The difficulty with this site is that it is mostly grease with a polar fringe. An O-methyltransferase from Acidobacteriota (possibly one domain of it) presents β-strands lined with leucine, isoleucine and valine, flanked by a phenylalanine, a tyrosine, acidic residues and an arginine. A binder has to cover the greasy part snugly, yet any backbone or side-chain polar group it buries needs a partner. The binder here is a 64-residue miniprotein. All the structures and all the binding effects described below were computed by a prediction model; none was measured at the bench.

Target sequence: MIDQVEGDFDIVFNDVDKHYCPEVFRKAAGRIRVGGLLVTDNVLWSGRVADASVRDRDTTAIRSFNKMLFADERFYATIIPLRDGVAIGLRVQ
Starting binder: MLIIEKDGYRLEVERDVDEDGNPVYRWTLTDPDGEVGENSPSANAPASRVEYFFRAMIEVMASQ

The two are predicted to dock like this:
């Protein structure tokens, strides 16, 4: 069983305007230590990210961020579909 | 099955397999208002870290 790491989380909240989310990920991901978290709010964007007909700048950026996070082998990630979606990435390497 | 509860949140995690036979984890998170969310975990992490991840998930949600 994996023991809980007491007091050791570095948490980065990615709360910028949504069109900046991919750039923030590119710049911050390497600064999150192993065992740290990247938390991004509003990643479902009222369902617009799943609607391919919606192509505005913010929605496109959120899709790109979600893809970048889930493709990055340094992170184990999920999106919690409560509220407007919370993406949680755990730095694992 | 892993069940974690904190501050009115309840997280249930089950191990499953996808259509290619790879292990995945399915989870259901219920918030204090009874709203239920679920999704599959990312496939890009070692299985040994999965319980740690789910404990961190509920801590993040409960801290908001």
């Amino acid at each position: 069983m994996i023991d809980q790491v007491e007091g050791d989380f570095d948490i980065v909240f990615n709360d910028v305007d949504k069109h900046y989310c991919p750039e923030v990920f590119r710049k911050a991901a390497g600064r999150i230590r192993v065992g740290g978290l990247l938390v991004t709010d509003n990643v479902l964007w009222s369902g617009r990210v799943a609607d391919a007909s919606v192509r505005d700048r913010d929605t496109t950026a959120i899709r790109s961020f979600n893809k970048m996070l889930f493709a990055d082998e340094r992170f184990y990630a999920t999106i919690i579909p409560l509220r407007d979606g919370v993406a949680i990435g755990l730095r694992v390497q | 099955m892993l069940i974690i509860e904190k501050d009115g949140y309840r997280l249930e995690v089950e191990r499953d397999v996808d259509e290619d036979g790879n292990p995945v984890y399915r989870w259901t998170l219920t918030d204090p208002d009874g709203e239920v969310g679920e999704n599959s975990p990312s496939a890009n992490a070692p299985a040994s870290r999965v319980e740690y991840f789910f404990r961190a998930m509920i801590e993040v949600m409960a801290s908001q």

In the starting model, the binder's helix 1 supplied Tyr52, Phe53, Ala56, Met57, Val60 and Met61, which covered the target's Leu37, Val39, Ile80, Ile88 and Leu90 among others. Strand 3 added Trp27 against the target's Ile80 and Pro81, and Leu29 against its Leu82. Each trial below was built on the reference, meaning the best design so far.

Trial 1 combined leucine 29 to phenylalanine, glycine 37 to alanine and glutamate 59 to alanine. The predicted effect was negative, and the reference stayed. Leu29 had rested on the target's Leu82, Gly37 had only grazed Pro81 and Leu82, and helix residue Glu59 had no steady partner. The new pose was too uncertain to read; a larger ring at 29 may have fitted poorly.

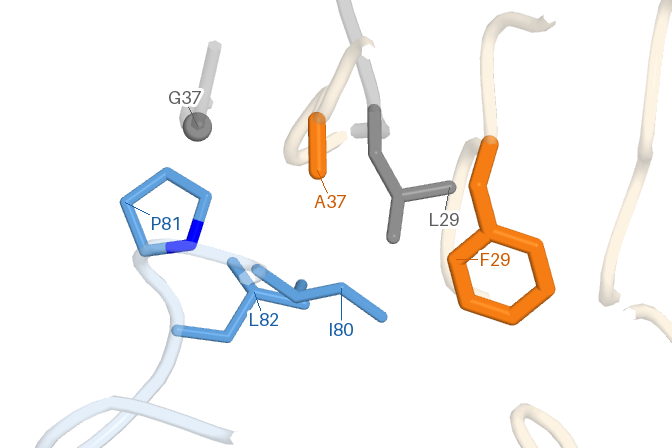
Leucine 29 to phenylalanine and glycine 37 to alanine near the target's Ile80, Pro81 and Leu82, with old side chains gray, new ones orange and target residues blue. Here and below, any dashes link polar atoms that lie close in one sampled model; the text goes by what most predictions agree on, which may be fewer bonds.

Trial 2 took leucine 29 to phenylalanine again, with asparagine 44 to tryptophan and arginine 49 to leucine. This was expected to be a weaker binder than the reference, which was kept. Loop residue Asn44 had lightly touched the target's Tyr76, and Arg49, at the start of the helix, its Val34 and Leu90. With no reliable new pose, the fault can't be assigned, though two bulkier aromatics are a plausible strain.

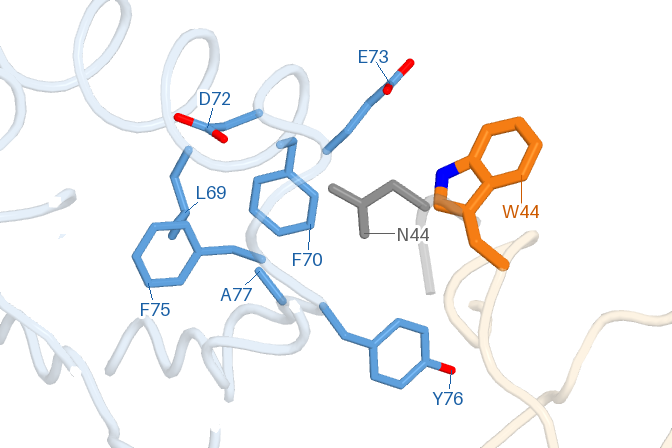
Asparagine 44 to tryptophan, laid onto the earlier pose, near the target's Leu69, Phe70, Asp72, Glu73, Phe75, Tyr76 and Ala77.

Trial 3 joined glutamate 35 to alanine, glutamate 51 to aspartate and phenylalanine 53 to leucine. The modelled interface deteriorated, so nothing was carried forward. Glu35 had made slight contact with the target's Leu82 and Glu51 none that lasted, while Phe53 had covered Tyr76, Thr78, Ile88 and Leu90. Leucine is smaller and not aromatic, so it probably filled that space less well, but the model gave no dependable pose to confirm it.

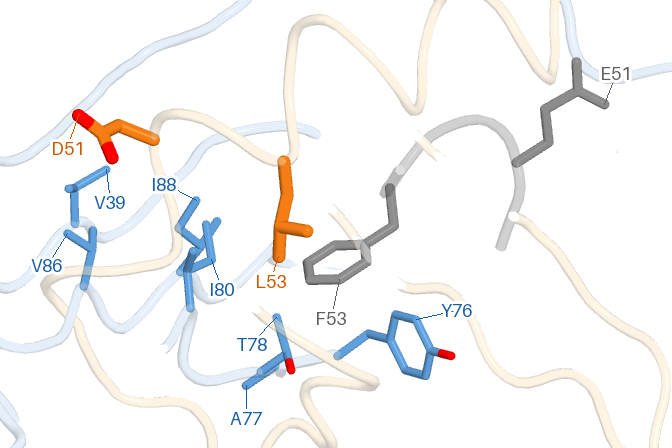
Phenylalanine 53 to leucine and glutamate 51 to aspartate, laid onto the earlier pose, near the target's Val39, Tyr76, Ala77, Thr78, Ile80, Val86 and Ile88.

Trial 4 made serine 42 to tryptophan, tyrosine 52 to leucine and glutamate 59 to serine. Together they were expected to hurt, and the reference held. Only Tyr52 had a steady contact beforehand, against the target's Leu90. Leucine could still offer grease there, but not a ring or a hydroxyl, which may have mattered. The replacement contacts could not be trusted.

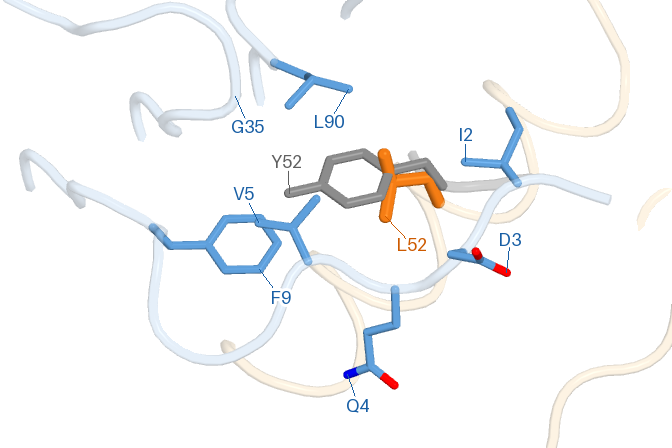
Tyrosine 52 to leucine, laid onto the earlier pose, near the target's Ile2, Asp3, Gln4, Val5, Phe9, Gly35 and Leu90.

Trial 5 tested serine 48 to leucine, tyrosine 52 to tryptophan and glutamate 59 to arginine, all on the helix. Again the predicted effect was negative and the reference was unchanged. Tryptophan kept an aromatic ring at 52 but was bulkier and lacked tyrosine's hydroxyl, a possible reason for the loss. Ser48 and Glu59 had held no steady target contact, and no convincing new pose emerged.

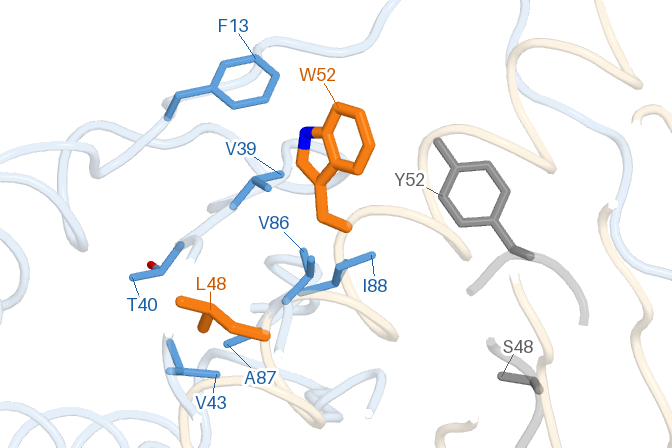
Tyrosine 52 to tryptophan and serine 48 to leucine, laid onto the earlier pose, near the target's Phe13, Val39, Thr40, Val43, Val86, Ala87 and Ile88.

Trial 6 paired proline 41 to serine with alanine 45 to valine. The modelled interface improved by a large margin, and this pair became the new reference. At the end of strand 4, Pro41 had no steady target contact; Ser41 formed a hydrogen bond to the target's Tyr76. In the following loop, Val45 kept alanine's contact with the same tyrosine. The new polar contact probably contributed, but the two mutations were never separated.

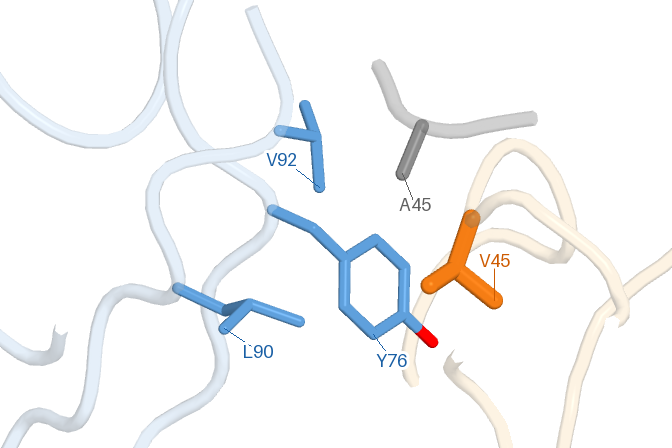
Alanine 45 to valine near the target's Tyr76, Leu90 and Val92.

Trial 7 brought together leucine 29 to arginine and phenylalanine 53 to leucine. It was expected to be a much weaker binder, so the reference survived. Leu29 had sat against the target's Leu82, and Phe53 against Tyr76, Ala77, Thr78, Ile88 and Leu90. Placing a charge on a greasy contact while shrinking an aromatic one likely cost on both counts, although the new pose was unresolved.

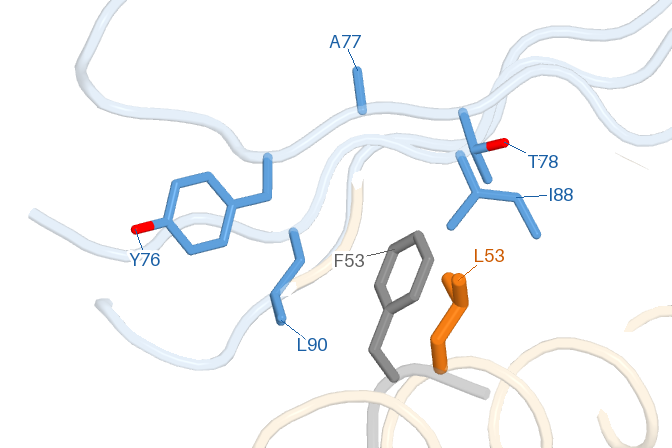
Phenylalanine 53 to leucine near the target's Tyr76, Ala77, Thr78, Ile88 and Leu90.

Trial 8 changed tryptophan 27 to tyrosine, serine 41 to leucine and arginine 49 to leucine. The trio was expected to help, plainly though not hugely, and it became the reference. Trp27 had lain across the target's Thr78, Ile79, Ile80 and Pro81; Tyr27 covered less, but hydrogen-bonded to Thr78 and to the backbone of Ile79. Leu41 gave up serine's hydrogen bond to Tyr76 and instead rested on Tyr76 and Ala77, while Leu49 kept arginine's contact with Leu90. Elsewhere, Ser40's backbone gained a hydrogen bond to Thr78 and Ser42's backbone lost one to Tyr76. A better match of polar and greasy groups may explain the gain, without showing which mutation drove it.

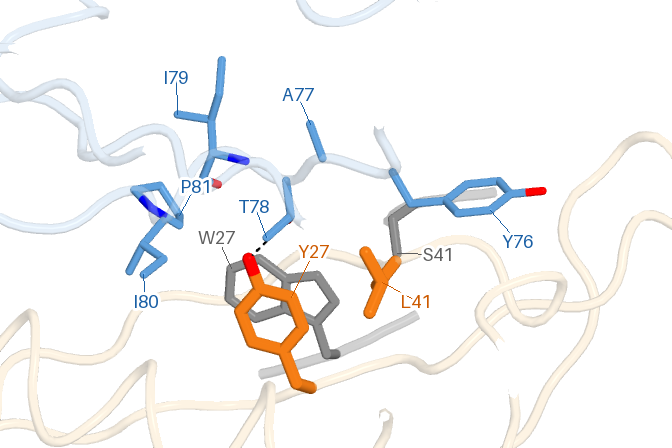
Tryptophan 27 to tyrosine and serine 41 to leucine near the target's Tyr76, Ala77, Thr78, Ile79, Ile80 and Pro81.

Trial 9 set glutamate 35 to glutamine beside alanine 56 to valine. The predicted effect was negative, and the reference remained. Residue 35 kept its faint touch on the target's Leu82. On the helix, Ala56 had met Phe9, whereas Val56 met Leu37. Tyr52 gained Leu90, but Ser42 and Asn44 lost side-chain contact with Tyr76, and Pro46 lost Val92. Valine's extra bulk may have disturbed a close fit.

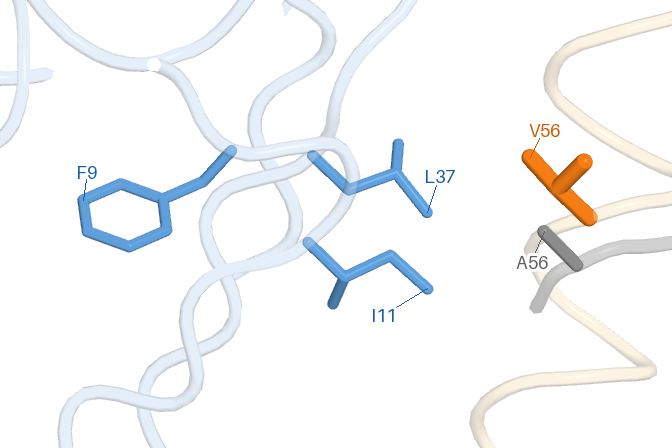
Alanine 56 to valine near the target's Phe9, Ile11 and Leu37.

Trial 10 introduced valine 36 to tryptophan and methionine 61 to aspartate. The modelled interface deteriorated badly, and both were dropped. Val36, on strand 4, had only brushed the target's Leu82. Met61, near the helix end, had covered Ile80, Leu82 and Val86, with its backbone hydrogen-bonded to Arg83. A negative charge is a poor substitute for methionine among those greasy side chains, which is the likelier problem, though the pose was not reliable.

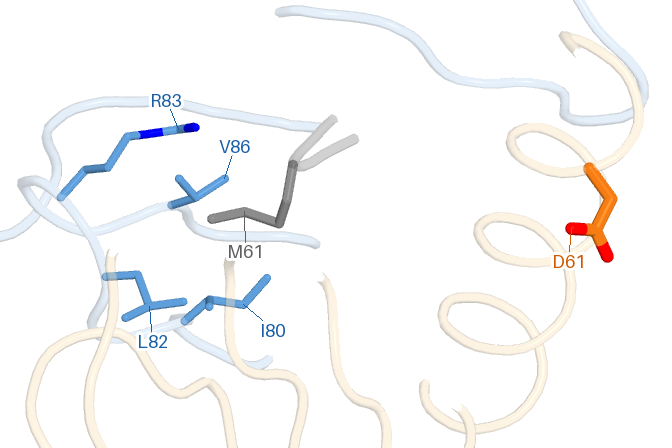
Methionine 61 to aspartate, laid onto the earlier pose, near the target's Ile80, Leu82, Arg83 and Val86.

Trial 11 matched valine 36 to alanine with phenylalanine 53 to lysine. It was expected to be a weaker binder, and the reference stood. Ala36 touched the target's Leu82 as lightly as valine had. Lys53 reached the backbone of Tyr76 and Ile88 with hydrogen bonds and lay on Tyr76 and Leu90, but gave up phenylalanine's contacts with Leu37 and Thr78 and its greasy contact with Ile88. The new hydrogen bonds probably did not repay putting a charge there.

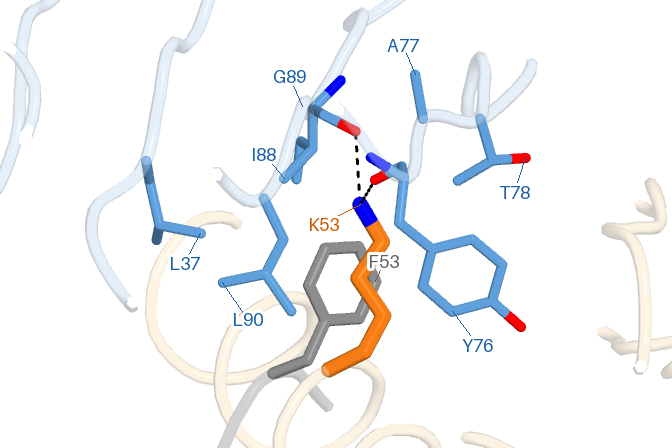
Phenylalanine 53 to lysine near the target's Leu37, Tyr76, Ala77, Thr78, Ile88, Gly89 and Leu90.

Trial 12 put tyrosine 27 to leucine together with leucine 49 to tyrosine. The pair was expected to hurt severely, and neither was kept. Leucine has no hydroxyl, so it could not replace Tyr27's side-chain hydrogen bonds to the target's Thr78 and the backbone of Ile79; that may account for part of the loss. Leu49 had rested on Leu90, and what Tyr49 did is unknown, since no firm pose was found.

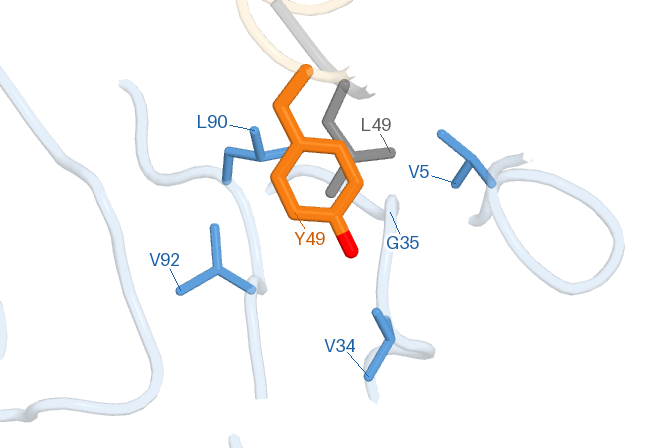
Leucine 49 to tyrosine near the target's Val5, Val34, Gly35, Leu90 and Val92.

Trial 13 altered neighboring helix positions, tyrosine 52 to arginine and phenylalanine 53 to tyrosine. The predicted effect was negative, leaving the reference in place. Tyr52 had touched the target's Phe9 and Leu37 and hydrogen-bonded to the backbone of Asp10 and Gly35; Arg52 kept only Phe9. Tyr53 preserved all of phenylalanine's contacts and added a hydrogen bond to the backbone of Ile88. The losses at 52 therefore look like the likelier cause.

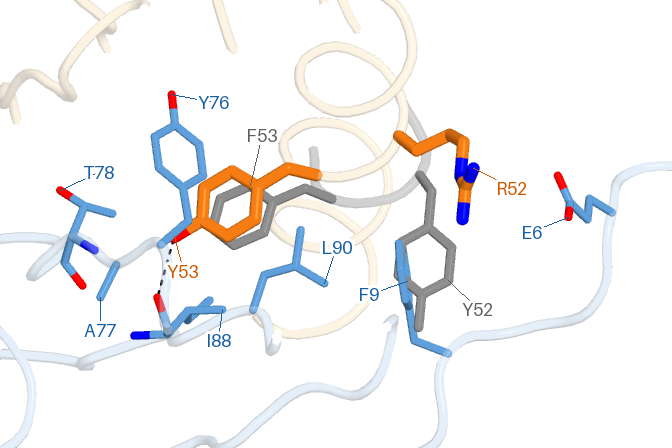
Phenylalanine 53 to tyrosine and tyrosine 52 to arginine near the target's Glu6, Phe9, Tyr76, Ala77, Thr78, Ile88 and Leu90.

Trial 14 used tyrosine 52 to lysine and alanine 56 to valine. The modelled interface deteriorated sharply, so the reference was retained. Lys52, like arginine, kept the target's Phe9 but lost Leu37 and the hydrogen bonds to the backbone of Asp10 and Gly35. Val56 actually touched more than alanine had: Phe9, Ile11 and Leu37. Those extra greasy contacts evidently did not make up for the lost polar ones.

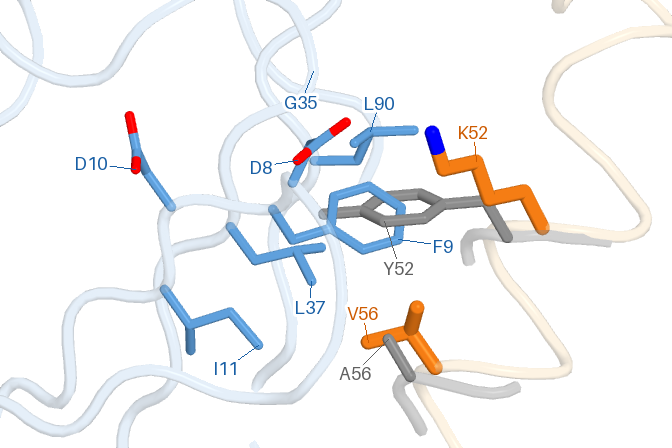
Tyrosine 52 to lysine and alanine 56 to valine near the target's Asp8, Phe9, Asp10, Ile11, Gly35, Leu37 and Leu90.

Trial 15 carried tyrosine 27 to arginine, phenylalanine 53 to isoleucine and valine 60 to histidine. It was expected to be a far weaker binder, and the reference did not move. Val60, on the helix, had nestled against the target's Ile11, Val39 and Ile88. Polar histidine suits that greasy setting poorly, but all three positions had carried good contacts and the new pose was unclear, so the blame can't be divided.

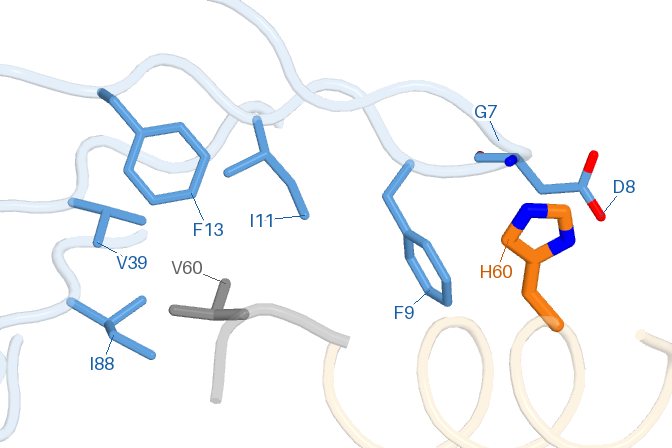
Valine 60 to histidine, laid onto the earlier pose, near the target's Gly7, Asp8, Phe9, Ile11, Phe13, Val39 and Ile88.

Trial 16 consisted of glycine 37 to alanine, valine 45 to leucine and alanine 56 to valine. The three were expected to hurt, and the reference was kept. Ala37 made firmer contact with the target's Pro81 and Leu82, and Leu45 stayed on Tyr76. Val56 exchanged Phe9 for Leu37, Ser40's backbone lost its hydrogen bond to Thr78, and Pro46 lost Val92. With gains and losses mixed, the contacts don't settle the cause.

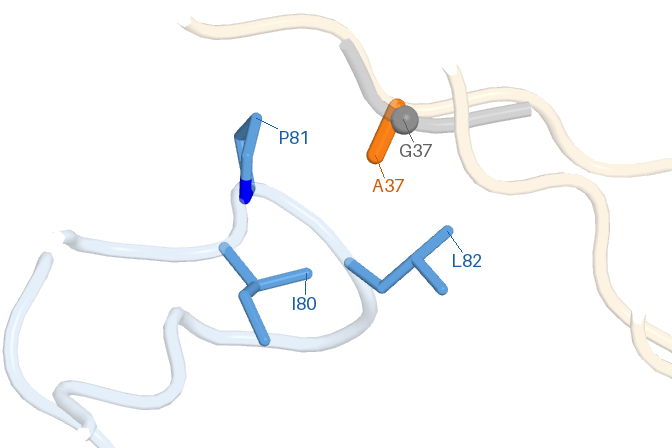
Glycine 37 to alanine near the target's Ile80, Pro81 and Leu82.

Trial 17 held leucine 29 to tyrosine and valine 60 to proline. The predicted effect was strongly negative, and the reference persisted. Proline tends to break helices, and position 60 lies within one, so the helix's greasy face may have been disrupted. Tyr29's part is unknown, because its contacts could not be read with confidence.

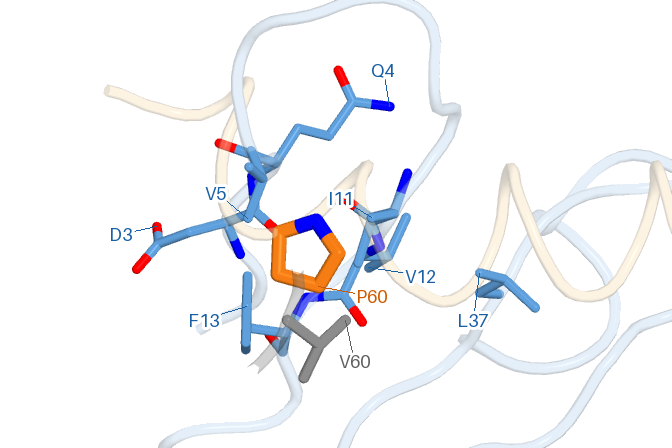
Valine 60 to proline, laid onto the earlier pose, near the target's Asp3, Gln4, Val5, Ile11, Val12, Phe13 and Leu37.

Trial 18 coupled tyrosine 27 to arginine with tyrosine 52 to serine. The modelled interface deteriorated greatly, and the reference again stood. Both tyrosines had combined ring contact with hydrogen bonds, to the target's Thr78 and the backbone of Ile79 from 27, and to the backbone of Asp10 and Gly35 from 52. Neither arginine nor serine has an aromatic ring, a likely part of the cost, though the pose was uncertain.

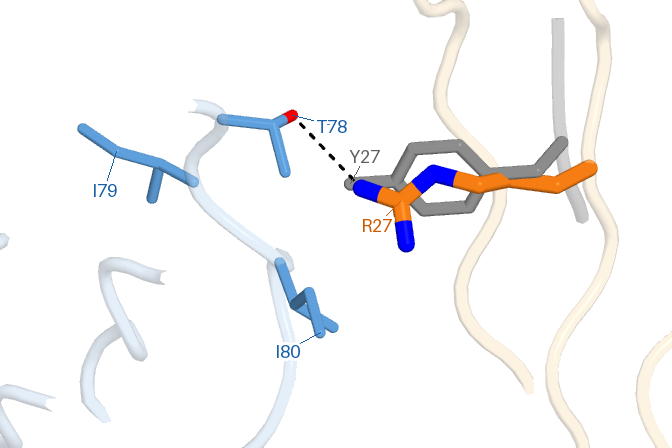
Tyrosine 27 to arginine near the target's Thr78, Ile79 and Ile80.

The best design overall was therefore the one from trial 8, with Tyr27, Leu41, Val45 and Leu49. It was predicted to be a far stronger binder than the start, with a confident modelled interface.

Final binder: MLIIEKDGYRLEVERDVDEDGNPVYRYTLTDPDGEVGENSLSANVPASLVEYFFRAMIEVMASQ

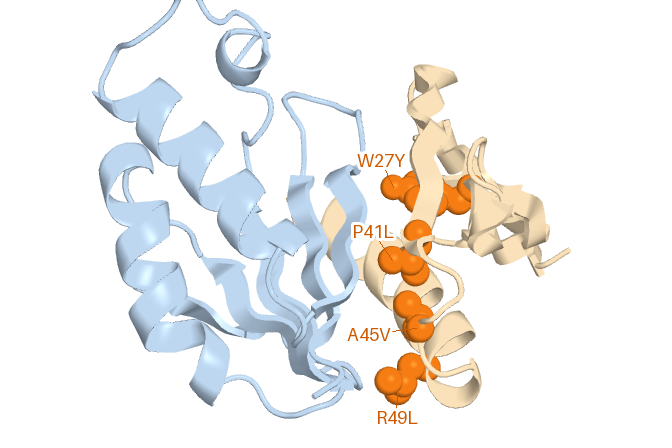
The whole final complex, with the target pale blue, the binder pale orange and the side chains that differ from the start shown as orange spheres.

What the predictions favor is a greasy helix face framed by well-placed tyrosines. Every trial combined mutations, so these lessons describe patterns rather than isolated effects. Phe53 sits at the center, against the target's Leu37, Thr78, Ile88 and Leu90; leucine, isoleucine and lysine all appeared there only in losing sets, while tyrosine kept the contacts and remains undecided. Val60 and Met61 call for greasy, helix-friendly side chains, so avoid charge at 61 and proline or histidine at 60. Keep Ala56 small: valine lost in each combination tried, even when it gained contacts.

Position 52 favors tyrosine, which can touch Phe9 and Leu37 while hydrogen-bonding to the backbone of Asp10 and Gly35; leucine, tryptophan, arginine, lysine and serine all came with losses. Tyrosine also looks best at 27, for Thr78 and the backbone of Ile79. Leu29, facing Leu82, is best left alone, since phenylalanine, tyrosine and arginine never appeared in a winning set. Around Tyr76, leucine at 41 and valine at 45 are reasonable choices, and leucine at 49 suits Leu90, though it also featured in one losing set. Above all, don't trade a buried ring or greasy side chain for a charge just to gain a hydrogen bond.